Client: My target is the putative electron transfer subunit of dihydroorotate dehydrogenase B (NAD(+)) from Thermotoga maritima. The site combines a strand bearing charged and hydrophobic side chains with a cysteine-rich region near the C-terminus.

The target sequence is: MERLLLTKKKTIRVNEDTWIVLFEERIDFSPGQFVMLETPKLVRKPFVLGYWEDHTAISVQVKGKGTKWIVEEAEKIKGHGPLGNGFEKPGKGLLIISPTCLTMAEAFRKKMNVDVLVGSRTPFQIPLDHETAVGDEEFLSKLSSTGEYDWYLVSGSRGMEKVCWEHLKGKEVYFSLEEYMGCGIGACKSCAVFTKEGVKHVCTDGPIFRGDELCWS

The starting 74-residue minibinder is: NEEQREIIKEVFDYVMETSEKQVKEYPKKQIVEVSIERFKDEANYLIEEKGFDRKLVEELLKEYIEELKKKYLN

A model of the two together, with the target as the first chain:
Amino acid sequence: MERLLLTKKKTIRVNEDTWIVLFEERIDFSPGQFVMLETPKLVRKPFVLGYWEDHTAISVQVKGKGTKWIVEEAEKIKGHGPLGNGFEKPGKGLLIISPTCLTMAEAFRKKMNVDVLVGSRTPFQIPLDHETAVGDEEFLSKLSSTGEYDWYLVSGSRGMEKVCWEHLKGKEVYFSLEEYMGCGIGACKSCAVFTKEGVKHVCTDGPIFRGDELCWS
Amino acid sequence: NEEQREIIKEVFDYVMETSEKQVKEYPKKQIVEVSIERFKDEANYLIEEKGFDRKLVEELLKEYIEELKKKYLN
Repeated sequence: MERLLLTKKKTIRVNEDTWIVLFEERIDFSPGQFVMLETPKLVRKPFVLGYWEDHTAISVQVKGKGTKWIVEEAEKIKGHGPLGNGFEKPGKGLLIISPTCLTMAEAFRKKMNVDVLVGSRTPFQIPLDHETAVGDEEFLSKLSSTGEYDWYLVSGSRGMEKVCWEHLKGKEVYFSLEEYMGCGIGACKSCAVFTKEGVKHVCTDGPIFRGDELCWS
Repeated sequence: NEEQREIIKEVFDYVMETSEKQVKEYPKKQIVEVSIERFKDEANYLIEEKGFDRKLVEELLKEYIEELKKKYLN
């Protein structure tokens, strides 16, 4: 675990509620790893690490005071990381993600042969060189018309993940589950995920899990 | 002091909010157990890393754990 002080360089609005935040500092990390950031009321929040415009970056959905502060007010942010296991697979993969994973997708593209489908509830405000969908109908249509891939990675809302599981079960599909982080290093055990083999922890056993080991429903 | 009390409540409210979401998807007893560990970890962080008053943090910790148990364990 490494203590970090990150200097915010720039923010870029992606859609109605999501921004990409670029940092001055370069963090060494593997695709799929995350960082824990400290907000002013000392609530700690996880963000998947990635890249944007040649900078270490995160993608932030503004949900409350802490994420709003990160996007709108912060100049320097304390945290710790990188955390979690990295992910690497041979062959051609498809990333099916929400806008909160756009920076992670760039990290994947640097290391692996992947295509990306980005689903958003609201229109994108920046150009993207990925396949995009806005709204549920368009997302389902594009999901149904994708070609065959050697593996799939899904990261988004629980609703998106359930829909993708129903469409992709039987294939080699993975899910990124970085929610409910506490300390990020396994000490608190608060990041529980229930699998067919019992309780696992996102910070030590994940954040990326195989879909057929998870309990769906 | 009063400033510390407000910060402690903000941290513990966040843990409670997270627990409320998790009980919708996972067994309540297990989420209560996991959440108690999270409350204790946040308390330790506030005391040991941020220098908060131990008695105040432990008082609020007890209150929040009791509330969690009352809400989900009956």

Consultant: Every structure and binding effect here is computed, and none is measured.

Client: Binder E10, in helix 1, lies against target K41 and forms a salt bridge with target K65. Is E10→Q affinity-enhancing, affinity-reducing or neutral?

Consultant: Affinity-reducing, by prediction, with no reliable placement on the target. Glutamine is similar in size but uncharged, so the salt bridge probably matters. The starting design remains the current lead.

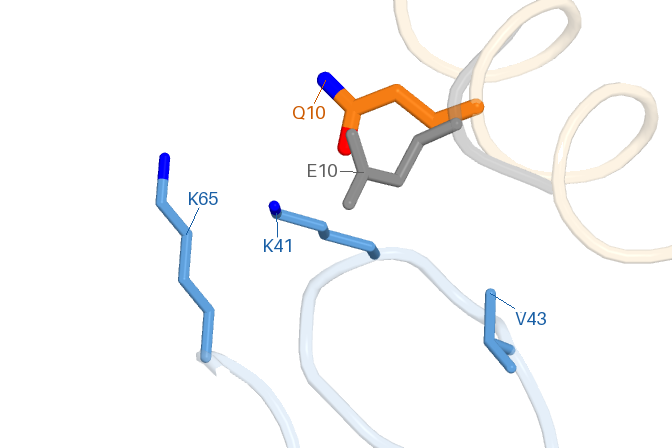
E10→Q near target K41, V43 and K65, with the old side chain gray, the new one orange and target residues blue. These views use one predicted model apiece and draw its polar contacts as dashes; the text follows the consensus of the predictions, so the two can differ.

Client: Binder Y45, in helix 2, hydrogen-bonds to target E38 and rests on target R44, while binder V23 and E33 make no stable contact. How does binding shift, if at all, with V23→A/E33→K/Y45→R?

Consultant: Predicted binding shifts upward, and this mutant becomes the current lead. Binder R45 forms a salt bridge with target E38 and a hydrogen bond to the target L42 backbone, despite the positive target R44 nearby. Binder Q22 gains a hydrogen bond to the target S190 backbone. Binder A23 and K33 still lack stable contacts, so arginine is a plausible cause, but its effect isn't isolated.

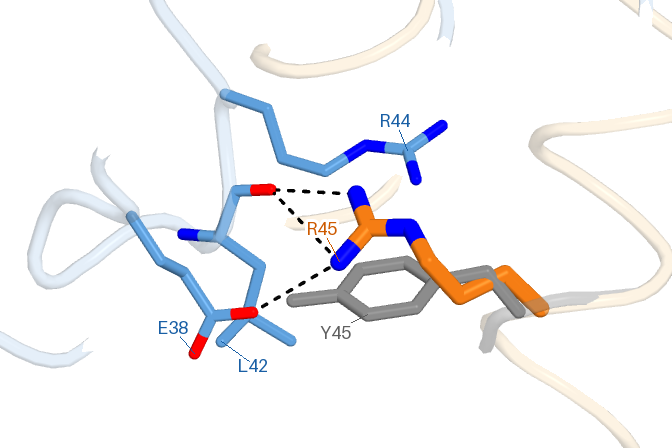
Y45→R with target E38, L42 and R44.

Client: Binder I7, in helix 1, sits against target K41 and L42. Binder R38, in helix 2, hydrogen-bonds to the target M181 backbone and touches target G182 and S190. Tell me plainly whether changing both along with binder R45, as I7→W/R38→K/R45→E, helps or harms.

Consultant: It greatly harms predicted binding, leaving no trustworthy pose. Tryptophan may be too bulky, lysine may miss arginine's hydrogen bond, and glutamate may repel target E38, but these effects can't be separated.

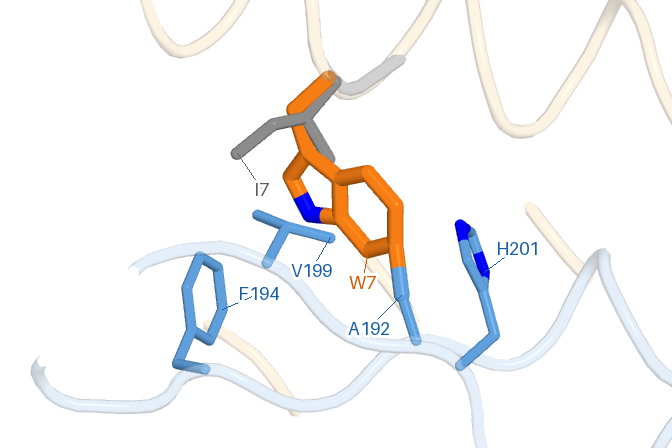
I7→W, with the old binder laid onto the new pose, and target A192, F194, V199 and H201.

Client: Does R38→L alone, replacing that same arginine, impair binding?

Consultant: Yes, modelled binding is impaired. Leucine touches target A187 and S190, but its side chain cannot hydrogen-bond. The salt bridge from binder E6 to target K41 and the new bond from binder Q22 also disappear. These losses apparently outweigh the hydrogen bonds binder Y14 gains to the target backbone at C183 and G184.

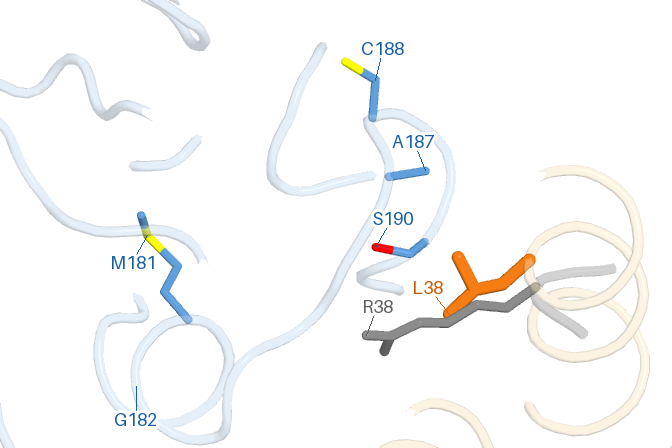
R38→L with target M181, G182, A187, C188 and S190.

Client: Binder T18, in helix 1, has no consistent target contact. How does T18→I affect the favorability of binding?

Consultant: It is predicted to go up, and the mutation joins the current lead. Isoleucine only grazes target E179. Binder L46 regains contact with target L42, while binder Q22 loses its bond to target S190. Extra hydrophobic surface may help, though the contacts offer no clear explanation.

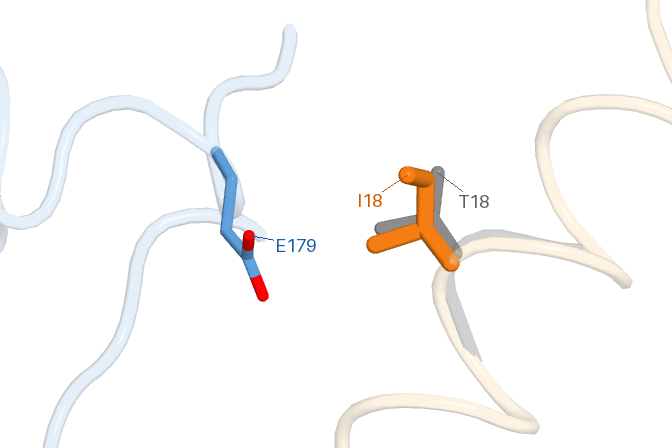
T18→I with target E179.

Client: Binder I31, in helix 2, brushes target F194. How would you classify I31→N?

Consultant: About neutral for predicted affinity, so it isn't kept. Asparagine brushes the same ring, and binder K21 gains a salt bridge with target E179. So light a contact probably doesn't require a hydrophobic side chain.

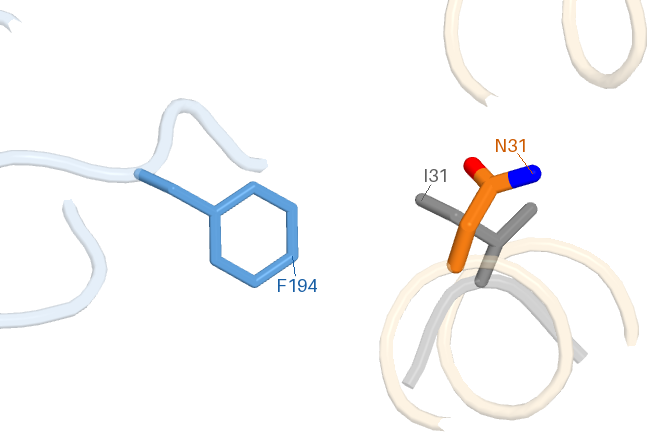
I31→N with target F194.

Client: Binder D41, in helix 2, forms a salt bridge with target R44 and touches target C188. Does binding shift with D41→Q?

Consultant: Computed binding hardly shifts, and the current lead stands. Glutamine keeps the target C188 contact but loses the bridge. Binder E49 now pairs with target R3, and binder Q22 bonds to the target S190 backbone. Either these compensate or the bridge contributes little.

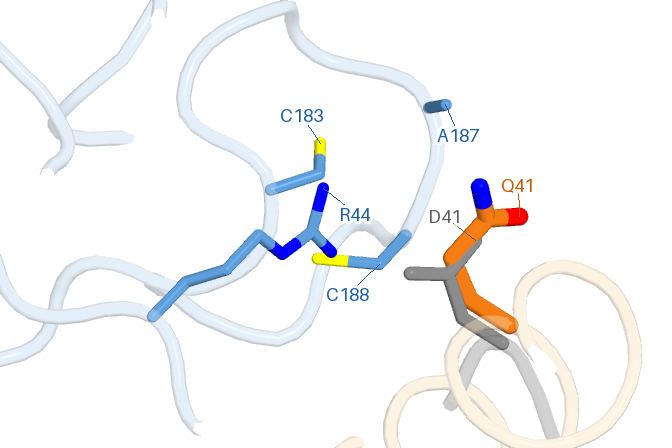
D41→Q with target R44, C183, A187 and C188.

Client: Binder K69, in helix 3, has no lasting contact with the target. Does K69→E help or harm?

Consultant: It helps predicted binding and is carried forward. Glutamate has no lasting contact either, so the interface doesn't explain the gain. An effect on the binder's fold or overall charge is possible.

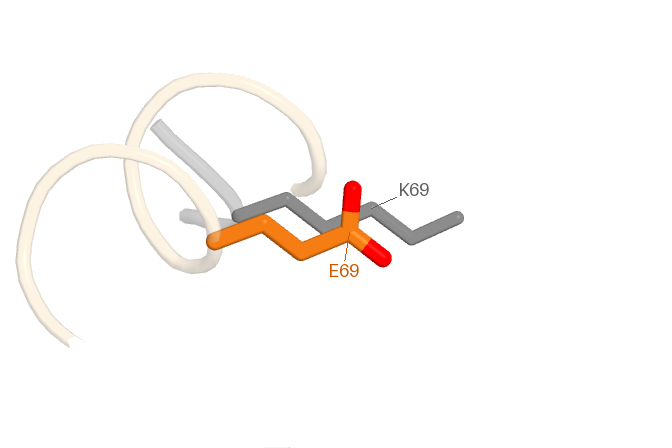
K69→E, with no target residue close enough to draw.

Client: Binder E10 still meets target K41 and K65. Binder Q22, in helix 1, touches target Y180 and bonds to the target A192 backbone, while binder Y26, in the following loop, leans on target F194. Does E10→F/Q22→L/Y26→V impair binding?

Consultant: Yes, predicted binding is severely impaired, and no dependable pose emerges. The mutant gives up a charge, a hydrogen-bonding amide and the loop's aromatic ring. Losing the charge fits the E10→Q result, but any of these could contribute.

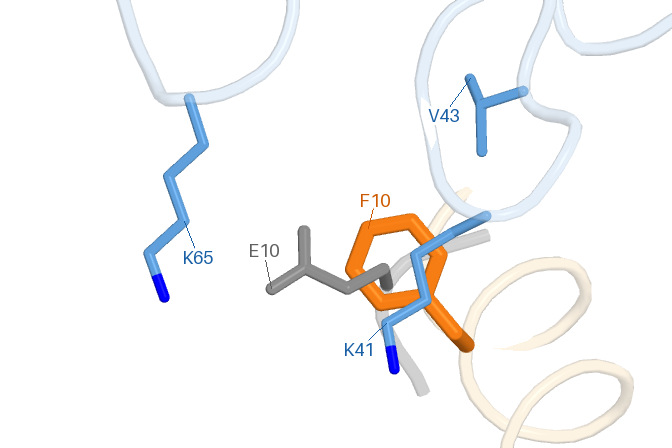
E10→F with target K41, V43 and K65.

Client: Binder Y14, in helix 1, rests against target V43. What does Y14→Q do to the favorability of binding?

Consultant: It goes down sharply in the prediction. Glutamine still touches target V43 and adds a hydrogen bond to the target R44 backbone, and new contacts appear elsewhere. The contacts alone don't explain the drop; perhaps the broad ring covers this surface better than a flexible amide.

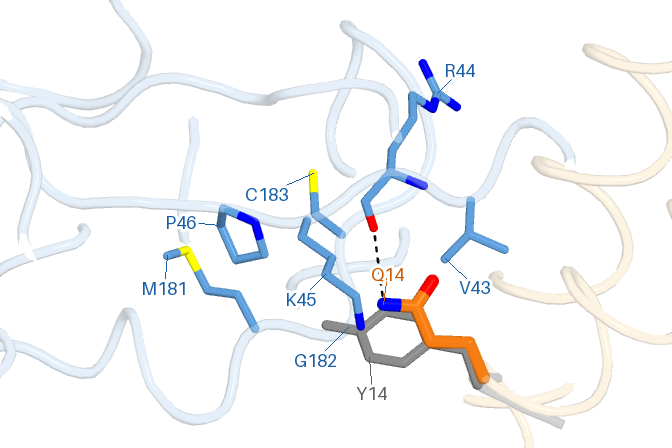
Y14→Q with target V43 to P46 and M181 to C183.

Client: Binder I7 touches target K41 and L42, binder E10 pairs with target K65, and binder Y72, in helix 3, has no stable contact. Classify I7→D/E10→Y/Y72→L for me.

Consultant: Strongly affinity-reducing, as modelled, and the binder moves on the target. Binder D7 only skims target K41, binder Y10 lies on target K41 and V43 without the salt bridge, and binder L72 makes no stable contact. Binder V11 leaves target V43, although binder Y14 gains hydrogen bonds. Lost hydrophobic packing and charge pairing are likely causes, with no single mutation to blame.

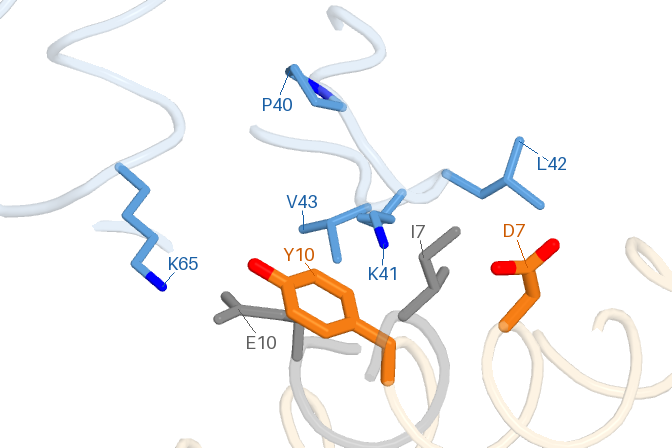
E10→Y and I7→D with target P40, K41, L42, V43 and K65.

Client: Back to binder Y14, against target V43. Which way, if any, does binding shift with Y14→S?

Consultant: Downward, in the prediction. Serine still touches target V43, but binder V11 loses that contact and binder E25 loses its salt bridge with target K162. Serine costs less than the larger glutamine, so size alone isn't the explanation. Their shared problem may be the missing ring.

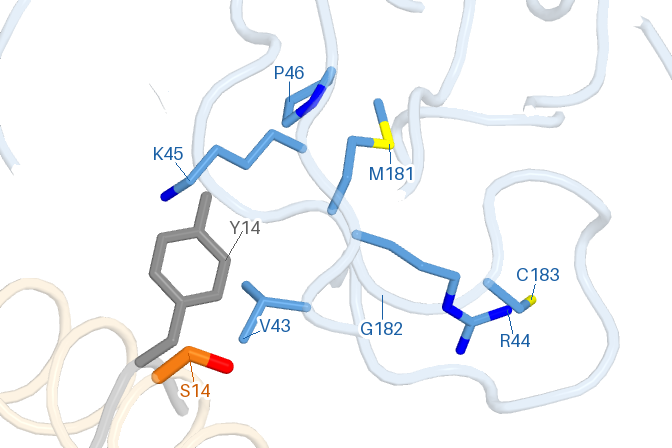
Y14→S with target V43 to P46 and M181 to C183.

Client: Binder Y14 meets target V43, binder I18 now touches target G182, and binder R45 engages target E38, L42 and R44. Does Y14→E/I18→H/R45→Y help or harm?

Consultant: It harms expected binding badly. Binder E14 keeps target V43 and pairs with target K45, binder H18 touches target C183, and binder Y45 has a hydrogen bond to target E38 instead of a salt bridge. New contacts also form at target I185 and G186. Losing the ring at binder position 14 and the earlier substitutions at 18 and 45 may outweigh these gains, in unknown shares.

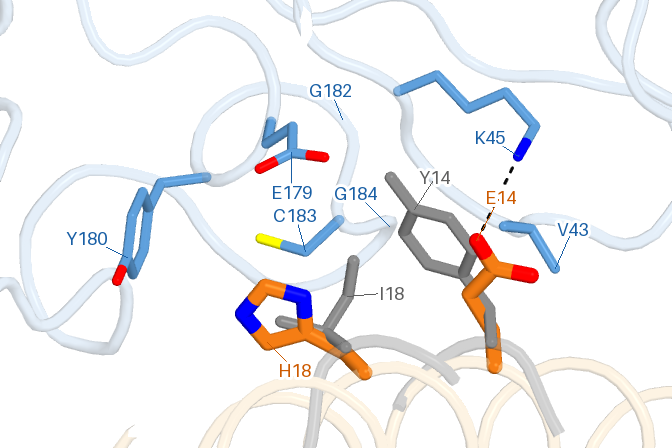
Y14→E and I18→H with target V43, K45, E179, Y180 and G182 to G184.

Client: Binder E42, in helix 2, lightly touches target I185. Does E42→Y impair binding?

Consultant: Yes, computed binding falls steeply, and the binder's placement becomes uncertain. That faint contact doesn't explain it. Tyrosine may crowd the interface, or the charge may matter, since this glutamate pairs with target R44 in the starting design.

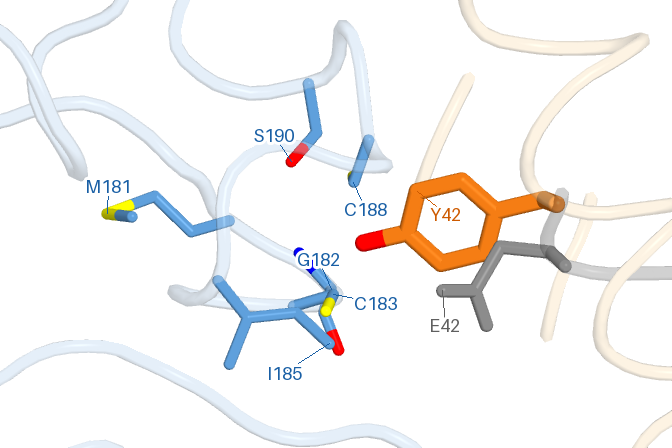
E42→Y with target M181 to C183, I185, C188 and S190.

Client: Which design comes out best?

Consultant: The one carrying T18→I/V23→A/E33→K/Y45→R/K69→E. It is predicted to bind far better than the start, with moderate confidence in its interface.

Its sequence is: NEEQREIIKEVFDYVMEISEKQAKEYPKKQIVKVSIERFKDEANRLIEEKGFDRKLVEELLKEYIEELEKKYLN

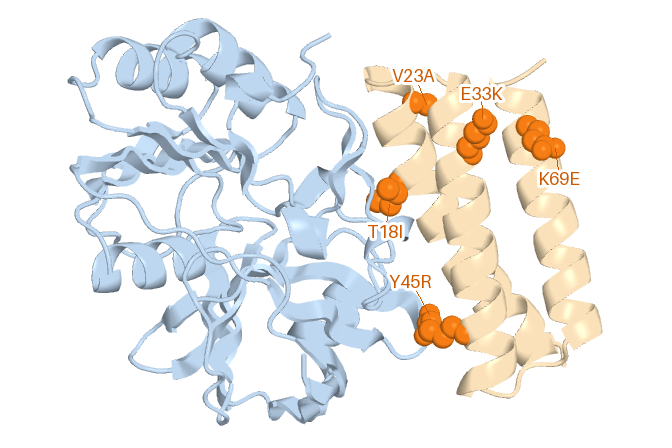
The final complex, with the target pale blue, the binder pale orange and side chains that differ from the start as orange spheres.

Client: What does this target want from a binder?

Consultant: The predictions favor hydrophobic cover for target L42 and V43, supplied by binder I7, V11, Y14 and F52, with complementary charges around it. Single mutations support binder tyrosine at 14, glutamate at 10 facing target K65, arginine at 38 reaching the target backbone, and isoleucine over threonine at 18. They also favor glutamate at 42 and 69, for unclear reasons. Binder R45 facing target E38 has support only from combined mutations.

At the other end of the modelled interface, binder Y26, Q30, I31 and V34 gather around target F194, and binder E25 pairs with target R158 and K162. Binder positions 31 and 41 tolerate the amides tried.

The predictions argue against removing the binder's charge at 10, replacing its ring at 14 with a smaller polar group, or putting leucine at 38 or tyrosine at 42, even when new contacts appear elsewhere.